Mutations in a nanobody against a DUF4904 domain-containing protein

The target was a bacterial DUF4904 domain-containing protein.

Target sequence: MNRDEMVSVAESYITGLGSGDFSDVPFAEDVSYESPLTPRLQGREAIDFLSGLFPLMRGSEILQHIVEGEYIASLFILHTPNGKTHVFDKFRVVQGKLKEINPYYDPTVLNEAVRSL

Starting nanobody, numbered sequentially rather than by an antibody scheme: EVQLQESGGGLVQAGGSLRLSCAASGRTPVFFIDGWFRQAPGKEREFVAEILLFDSSTYYADSVKGRFTISRDNAKNTVYLQMNSLKPEDTAVYYCAAKDDLAGNGYYWGQGTQVTVSS

Modelled complex:
Amino acid sequence: MNRDEMVSVAESYITGLGSGDFSDVPFAEDVSYESPLTPRLQGREAIDFLSGLFPLMRGSEILQHIVEGEYIASLFILHTPNGKTHVFDKFRVVQGKLKEINPYYDPTVLNEAVRSL
Amino acid sequence: EVQLQESGGGLVQAGGSLRLSCAASGRTPVFFIDGWFRQAPGKEREFVAEILLFDSSTYYADSVKGRFTISRDNAKNTVYLQMNSLKPEDTAVYYCAAKDDLAGNGYYWGQGTQVTVSS
């Protein structure tokens, strides 16, 4: 896949997360999600967890993509009722599908938003 | 589909300790909030403790601060309530609770486990 195709996959996820709608995101059947604060989640469990965040989501703003091989590192902002947080997310894209998601972020704003709801 | 099961309740003398466990089964999502509540006879169910997913922050009711500790073992999908320096007023049915969706649904609840503290 070329860079633009890979970036399009990553952006579909970031935009979908921020807007609360994953219907256009090409998840692999065995997509994995792992962050420093969750166990590794796979498949439906990963998608269900990420969809559970939708009530906190108030949009996203993409800042940068860095592509190397099958991997994309994306810097973006997530907006929540309690403020914004920067996320650095490593993606792996295989055959046009999102295969791996590994975000890194400061969780403080997310926890405050969870408690506010 | 999600089921929560408490264990570890029982009879204990004042000043004693007890550890409650809450195991999640079925389709086991990642919970954003895990907590413990209790209900004494003739009273409303009251908050005891909670632990948040993203930074493991804990919060406690004033009546249990310094005596009770909530913790989570992510590998076992199990939440614990360590209860020390137990008092007769801690006598209640203890319920674990968990929340995996922030959009207006309530908590999943366990069936409860009885804790009785004798003087």

All structures and binding outcomes described here were predicted by computation, not measured.

1. The predicted effect of Phe54→Asn, in the binder's CDR2, was to reduce binding relative to the starting design. The mutation exchanged a large aromatic side chain for a small polar amide. Neither the starting design nor the mutant could be placed reliably on the target, so no particular contact accounted for the decline. A need for nonpolar surface at this position was one possible reading. The starting design remained the incumbent.

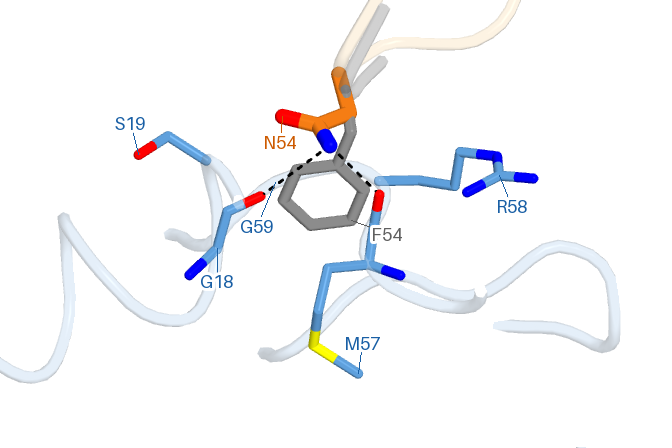
Phe54→Asn near target Gly18, Ser19, Met57, Arg58 and Gly59, with the old binder laid onto the new pose, the old side chain in gray, the new one in orange and target residues in blue. These views use one predicted model apiece and draw its polar contacts as dashes; some don't hold up in repeat predictions, and the text doesn't count them.

2. Following Leu53→Ile, also in CDR2, the modelled complex showed essentially unchanged binding. Leucine and isoleucine have the same size and similar hydrophobicity, and differ mainly in where the chain branches. The binder's position on the target was uncertain with either residue, and moving the branch apparently offered nothing new. The mutation was not kept.

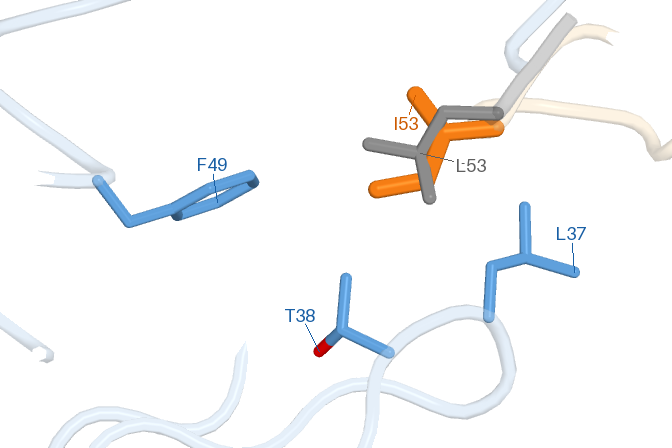
Leu53→Ile, shown with target Leu37, Thr38 and Phe49.

3. In a word, the prediction for Leu52→Asp was worse. This CDR2 mutation put a short, negatively charged side chain in place of a hydrophobic one. A carboxylate is costly to remove from water unless it finds polar partners, which may have counted against the mutant. With no dependable binding geometry before or after, however, the contacts could not test that idea. The binder kept Leu52.

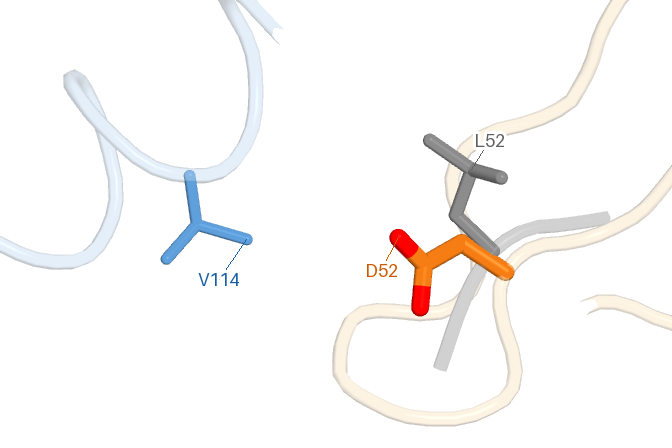
Leu52→Asp near target Val114, with the old binder laid onto the new pose.

4. Leu53→Phe seemed, in the model, to enhance affinity. Whereas the leucine version had no well-defined place on the target, the mutant settled with Phe53 against target Thr38 and Pro39, in a loop, and Phe49, in a helix. Aromatic rings pack well against both proline and other aromatic rings. Since isoleucine had made no difference here, the gain probably came from the broad, flat ring rather than from hydrophobicity alone. This mutant became the incumbent.

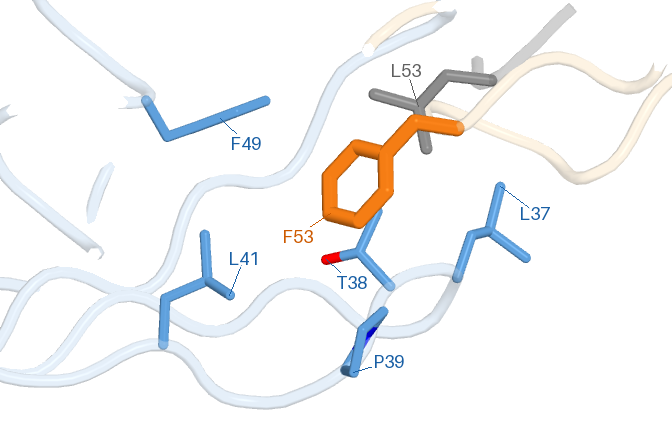
Leu53→Phe, shown with target Leu37, Thr38, Pro39, Leu41 and Phe49.

5. The computed verdict on Lys99→Gln, in CDR3, was a probable loss of affinity. In the incumbent, Lys99 only grazed target Leu117, and with glutamine the complex no longer had a reliable arrangement. So light a contact hardly explained the result. Leu117 ends the target sequence as modelled, and the length or positive charge of lysine may have suited that end of the chain. Lys99 was retained.

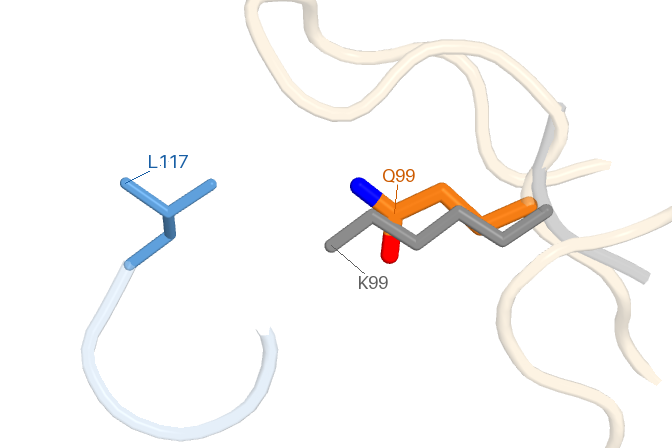
Lys99→Gln, shown with target Leu117.

6. The binder was changed by Phe53→Tyr, with no net effect on predicted binding. Tyrosine lay against the same target residues as phenylalanine had: Thr38, Pro39 and Phe49. This supported the inference that the ring was what mattered, while the added hydroxyl was tolerated without evident benefit. The incumbent, with Phe53, stayed in place.

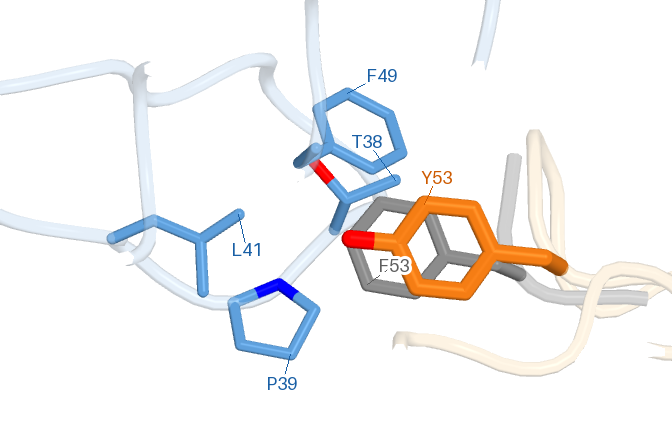
Phe53→Tyr, shown with target Thr38, Pro39, Leu41 and Phe49.

7. What Tyr59→Trp did to modelled binding was to weaken it. Tyr59, in CDR2, had rested against target Arg115, a common pairing in which an aromatic face supports the long arginine side chain and its flat, charged tip. Tryptophan can pair with arginine too, yet this mutant could not be positioned with confidence. Aromatic character was therefore not sufficient, and the larger indole may have fitted poorly or missed the tyrosine hydroxyl. The mutation was discarded.

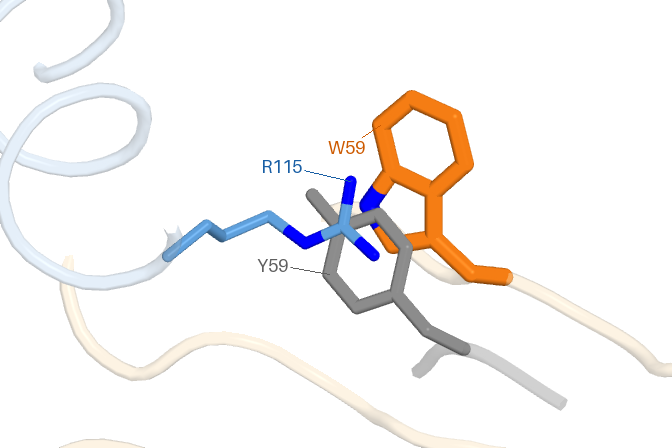
Tyr59→Trp, shown with target Arg115.

8. After Leu102→Ile, in CDR3, the complex was predicted to show impaired binding. Leu102 had nestled among target Leu53, Leu56, Val114 and Leu117, a hydrophobic patch formed where helical residues meet the end of the chain. The isoleucine mutant had no secure binding mode. Because size and hydrophobicity were conserved, shape was the likely cause: isoleucine branches next to the backbone, while leucine carries its fork farther out, where it could reach into the patch. Leu102 stayed.

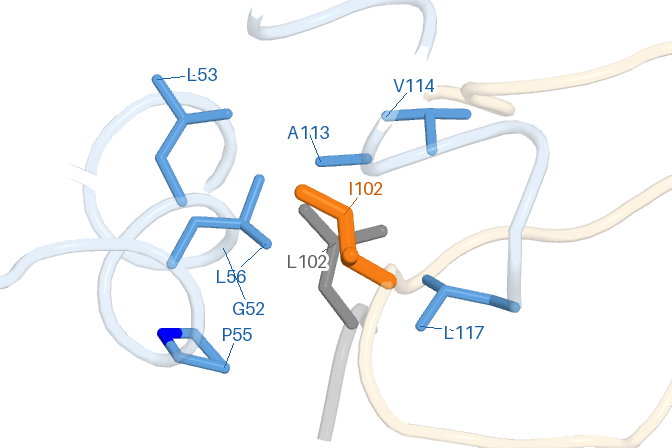
Leu102→Ile, shown with target Gly52, Leu53, Pro55, Leu56, Ala113, Val114 and Leu117.

9. Asp55→Ser, in CDR2, could be summed up as much worse for predicted binding. Asp55 had lain against target Pro107 and formed a hydrogen bond with target Asn111. With serine, the model gave no trustworthy placement. The shorter side chain may have given up those interactions without gaining anything in return, although this mutant alone could not show that aspartate itself was required. The incumbent was unchanged.

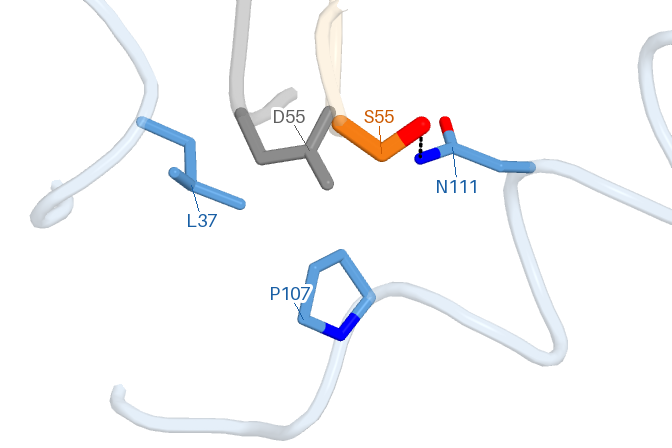
Asp55→Ser, shown with target Leu37, Pro107 and Asn111.

10. Phe32→Trp, in CDR1, appeared to diminish computed affinity sharply. Phe32 had sat on a target helix, against Phe49, Gly52 and Leu53. Glycine has no side chain, so it leaves a shallow hollow in a helix surface where a ring can lie close to the backbone. The mutant lost the incumbent's well-defined placement, suggesting that this space suited a phenyl ring but could not take the larger indole. Phe32 was kept.

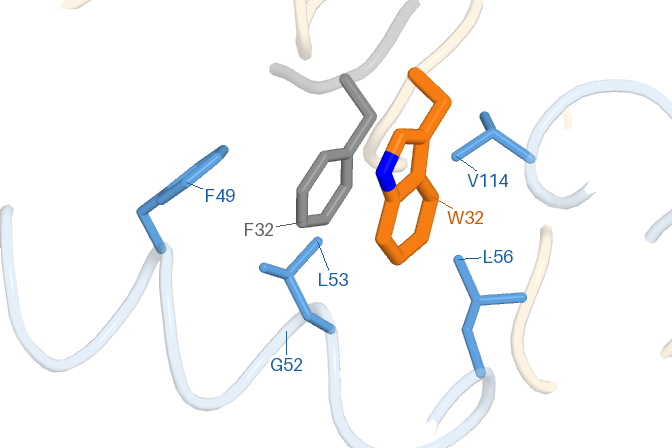
Phe32→Trp, shown with target Phe49, Gly52, Leu53, Leu56 and Val114.

11. The model's reading of Arg27→Asp, in CDR1, was a likely loss of affinity. Binder Arg27 had been close to target Arg44, so reversing its charge could in principle have turned repulsion into attraction. Instead, the mutant's position on the target became uncertain, and no salt bridge could be established. The contacts did not explain the loss, which showed that a nearby like charge is not always an opportunity for improvement. The mutation was dropped.

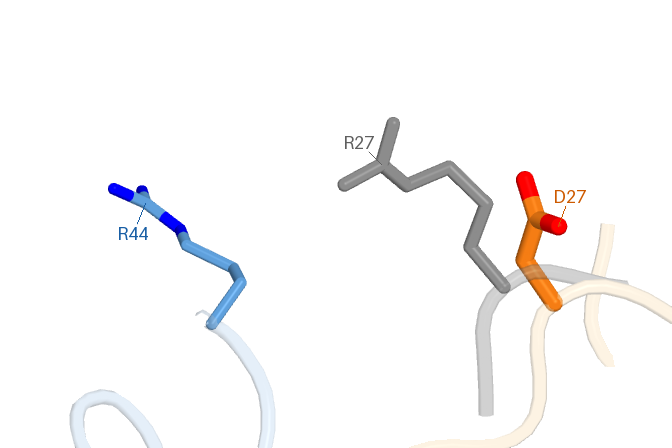
Arg27→Asp, shown with target Arg44.

12. The binder was altered by Leu52→Tyr, and severe impairment of predicted binding followed. In the incumbent, Leu52 had fitted against Asn111 and Arg115, which lie a turn apart on a target helix. The tyrosine mutant had no convincing fit. Together with the earlier aspartate mutant, this suggested that the position called for a nonpolar side chain of moderate size, with neither a short charged group nor a long aromatic one serving as a substitute. Leu52 remained.

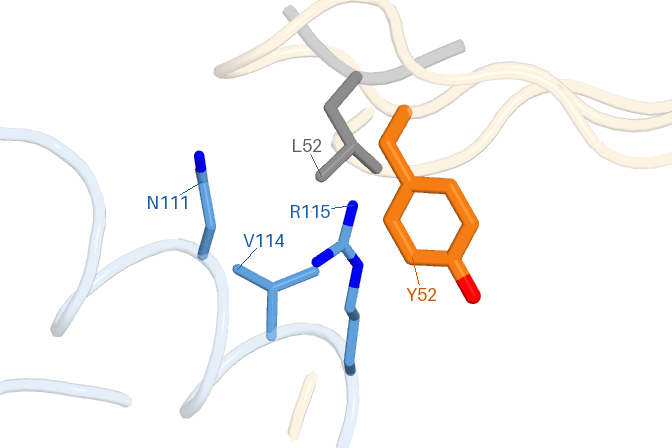
Leu52→Tyr, shown with target Asn111, Val114 and Arg115.

13. Relative to the incumbent, Lys99→Tyr was predicted to reduce binding greatly. Lysine's faint contact with target Leu117 gave way to a complex with no reliable geometry, and again that contact was too slight to explain the outcome. Glutamine and tyrosine both removed the positive charge, and tyrosine also added rigid bulk, which might account for its larger penalty. The mutant was set aside.

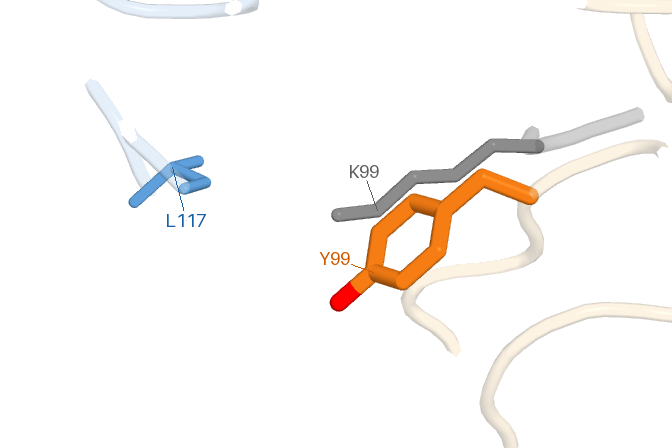
Lys99→Tyr near target Leu117, with the mutant laid onto the earlier design's pose.

14. Following Phe54→Ile, the modelled complex showed improved binding. Phe54 had touched target Phe49, Leu53, Leu110 and Val114, whereas the smaller isoleucine kept only Phe49 and Leu110. Its neighbours in the binder gained contacts, however: Leu52 with target Val114, Phe53 with target Leu41, and Asp55 with target Leu37. The compact side chain probably allowed CDR2 as a whole to sit more snugly. Asparagine, also smaller than phenylalanine, had fared worse in the starting design, so the position seemed to need hydrophobicity as well. Ile54 joined Phe53 in the new incumbent.

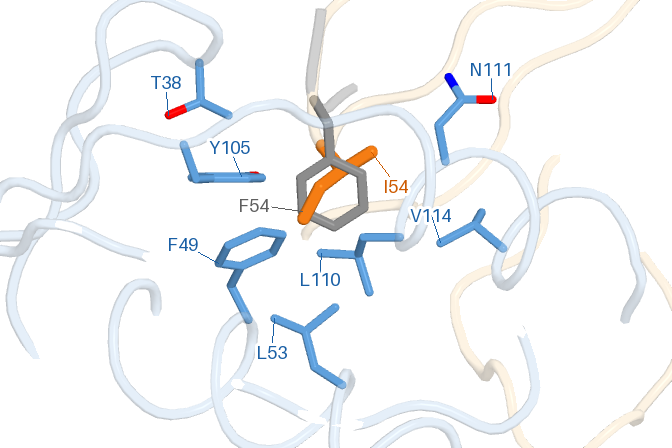
Phe54→Ile, shown with target Thr38, Phe49, Leu53, Tyr105, Leu110, Asn111 and Val114.

15. In brief, the prediction for Tyr59→Asn was far worse. In the incumbent, Tyr59 both leaned on target Arg115 and made a hydrogen bond to target Asn111. Asparagine can form hydrogen bonds but has neither the reach nor the ring of tyrosine, and the mutant could not be placed dependably. Since tryptophan had also lost ground, the position appeared to favor an aromatic side chain of about tyrosine's dimensions. Tyr59 was retained.

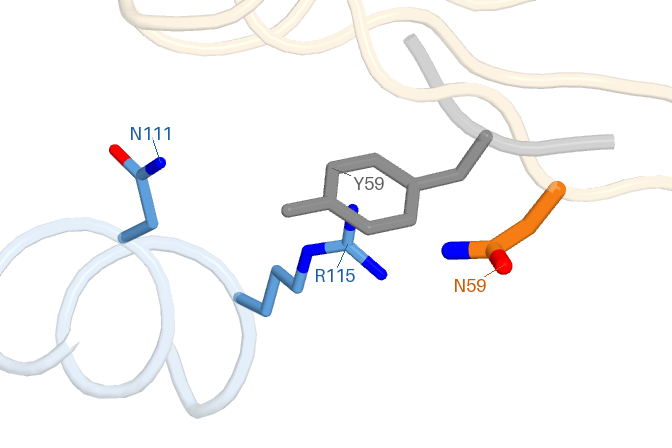
Tyr59→Asn, shown with target Asn111 and Arg115.

16. Asp55→Gly appeared to enhance computed affinity greatly. Asp55 had contacted target Leu37, Pro107 and Asn111, with a hydrogen bond to the last. Glycine gave up these side-chain interactions and instead formed a backbone-to-backbone hydrogen bond with target Leu37. Binder Ile54 also gained packing against Leu37 and a backbone hydrogen bond to Asn111, while Tyr59 lost its own bond to Asn111. Serine had been strongly disfavored here, albeit before Ile54 was introduced, so merely shrinking the side chain or removing its charge was an unlikely explanation. More probably, glycine permitted a backbone conformation or a closeness of approach that a side chain would hinder. This mutant became the incumbent.

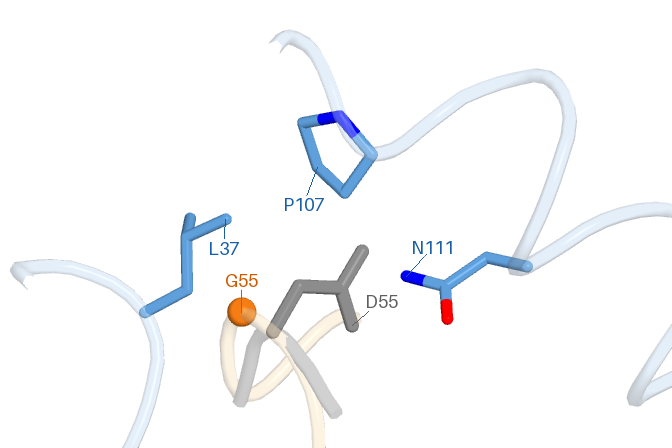
Asp55→Gly, shown with target Leu37, Pro107 and Asn111.

The best design overall carried Leu53→Phe/Phe54→Ile/Asp55→Gly, at consecutive positions in CDR2. It was predicted to bind far better than the starting nanobody and, unlike it, had a confidently modelled interface.

Final sequence: EVQLQESGGGLVQAGGSLRLSCAASGRTPVFFIDGWFRQAPGKEREFVAEILFIGSSTYYADSVKGRFTISRDNAKNTVYLQMNSLKPEDTAVYYCAAKDDLAGNGYYWGQGTQVTVSS

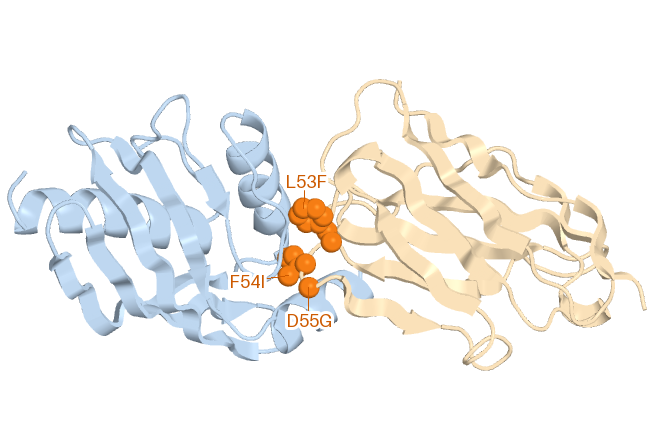
The whole final complex, with the target in pale blue, the binder in pale orange and the positions changed by Leu53→Phe/Phe54→Ile/Asp55→Gly as orange spheres.

The predictions favored a binder that covered the target's largely hydrophobic helical surface and the adjoining loop with closely fitted side chains. In CDR2, this meant leucine at position 52 against target Asn111, Val114 and Arg115, and phenylalanine or tyrosine at 53 against target Thr38, Pro39 and Phe49. It also meant a compact hydrophobic residue at 54 against target Leu37, Phe49 and Leu110, and glycine at 55 to pair with the backbone of target Leu37. Tyrosine was preferred at 59, beside target Arg115.

Outside CDR2, the models favored Phe32 over target Phe49, Gly52 and Leu53, and Leu102 in the patch of target Leu53, Pro55, Leu56, Val114 and Leu117. They also favored Lys99, which in the final complex formed a hydrogen bond to the backbone of target Leu117. Binder Glu50 made a salt bridge with target Arg115, and binder Val30, Ile33, Asn74 and Ala103 added packing, but none of these was varied, so their importance was untested.

The changes to avoid, on these predictions, were larger rings at binder positions 32, 52 and 59, and short polar or charged residues at 52, 54 and 59. Serine at 55, isoleucine at 102, glutamine or tyrosine at 99 and charge reversal at 27 were also disfavored. Overall, the modelled target rewarded precise shape and backbone hydrogen bonds more than added bulk.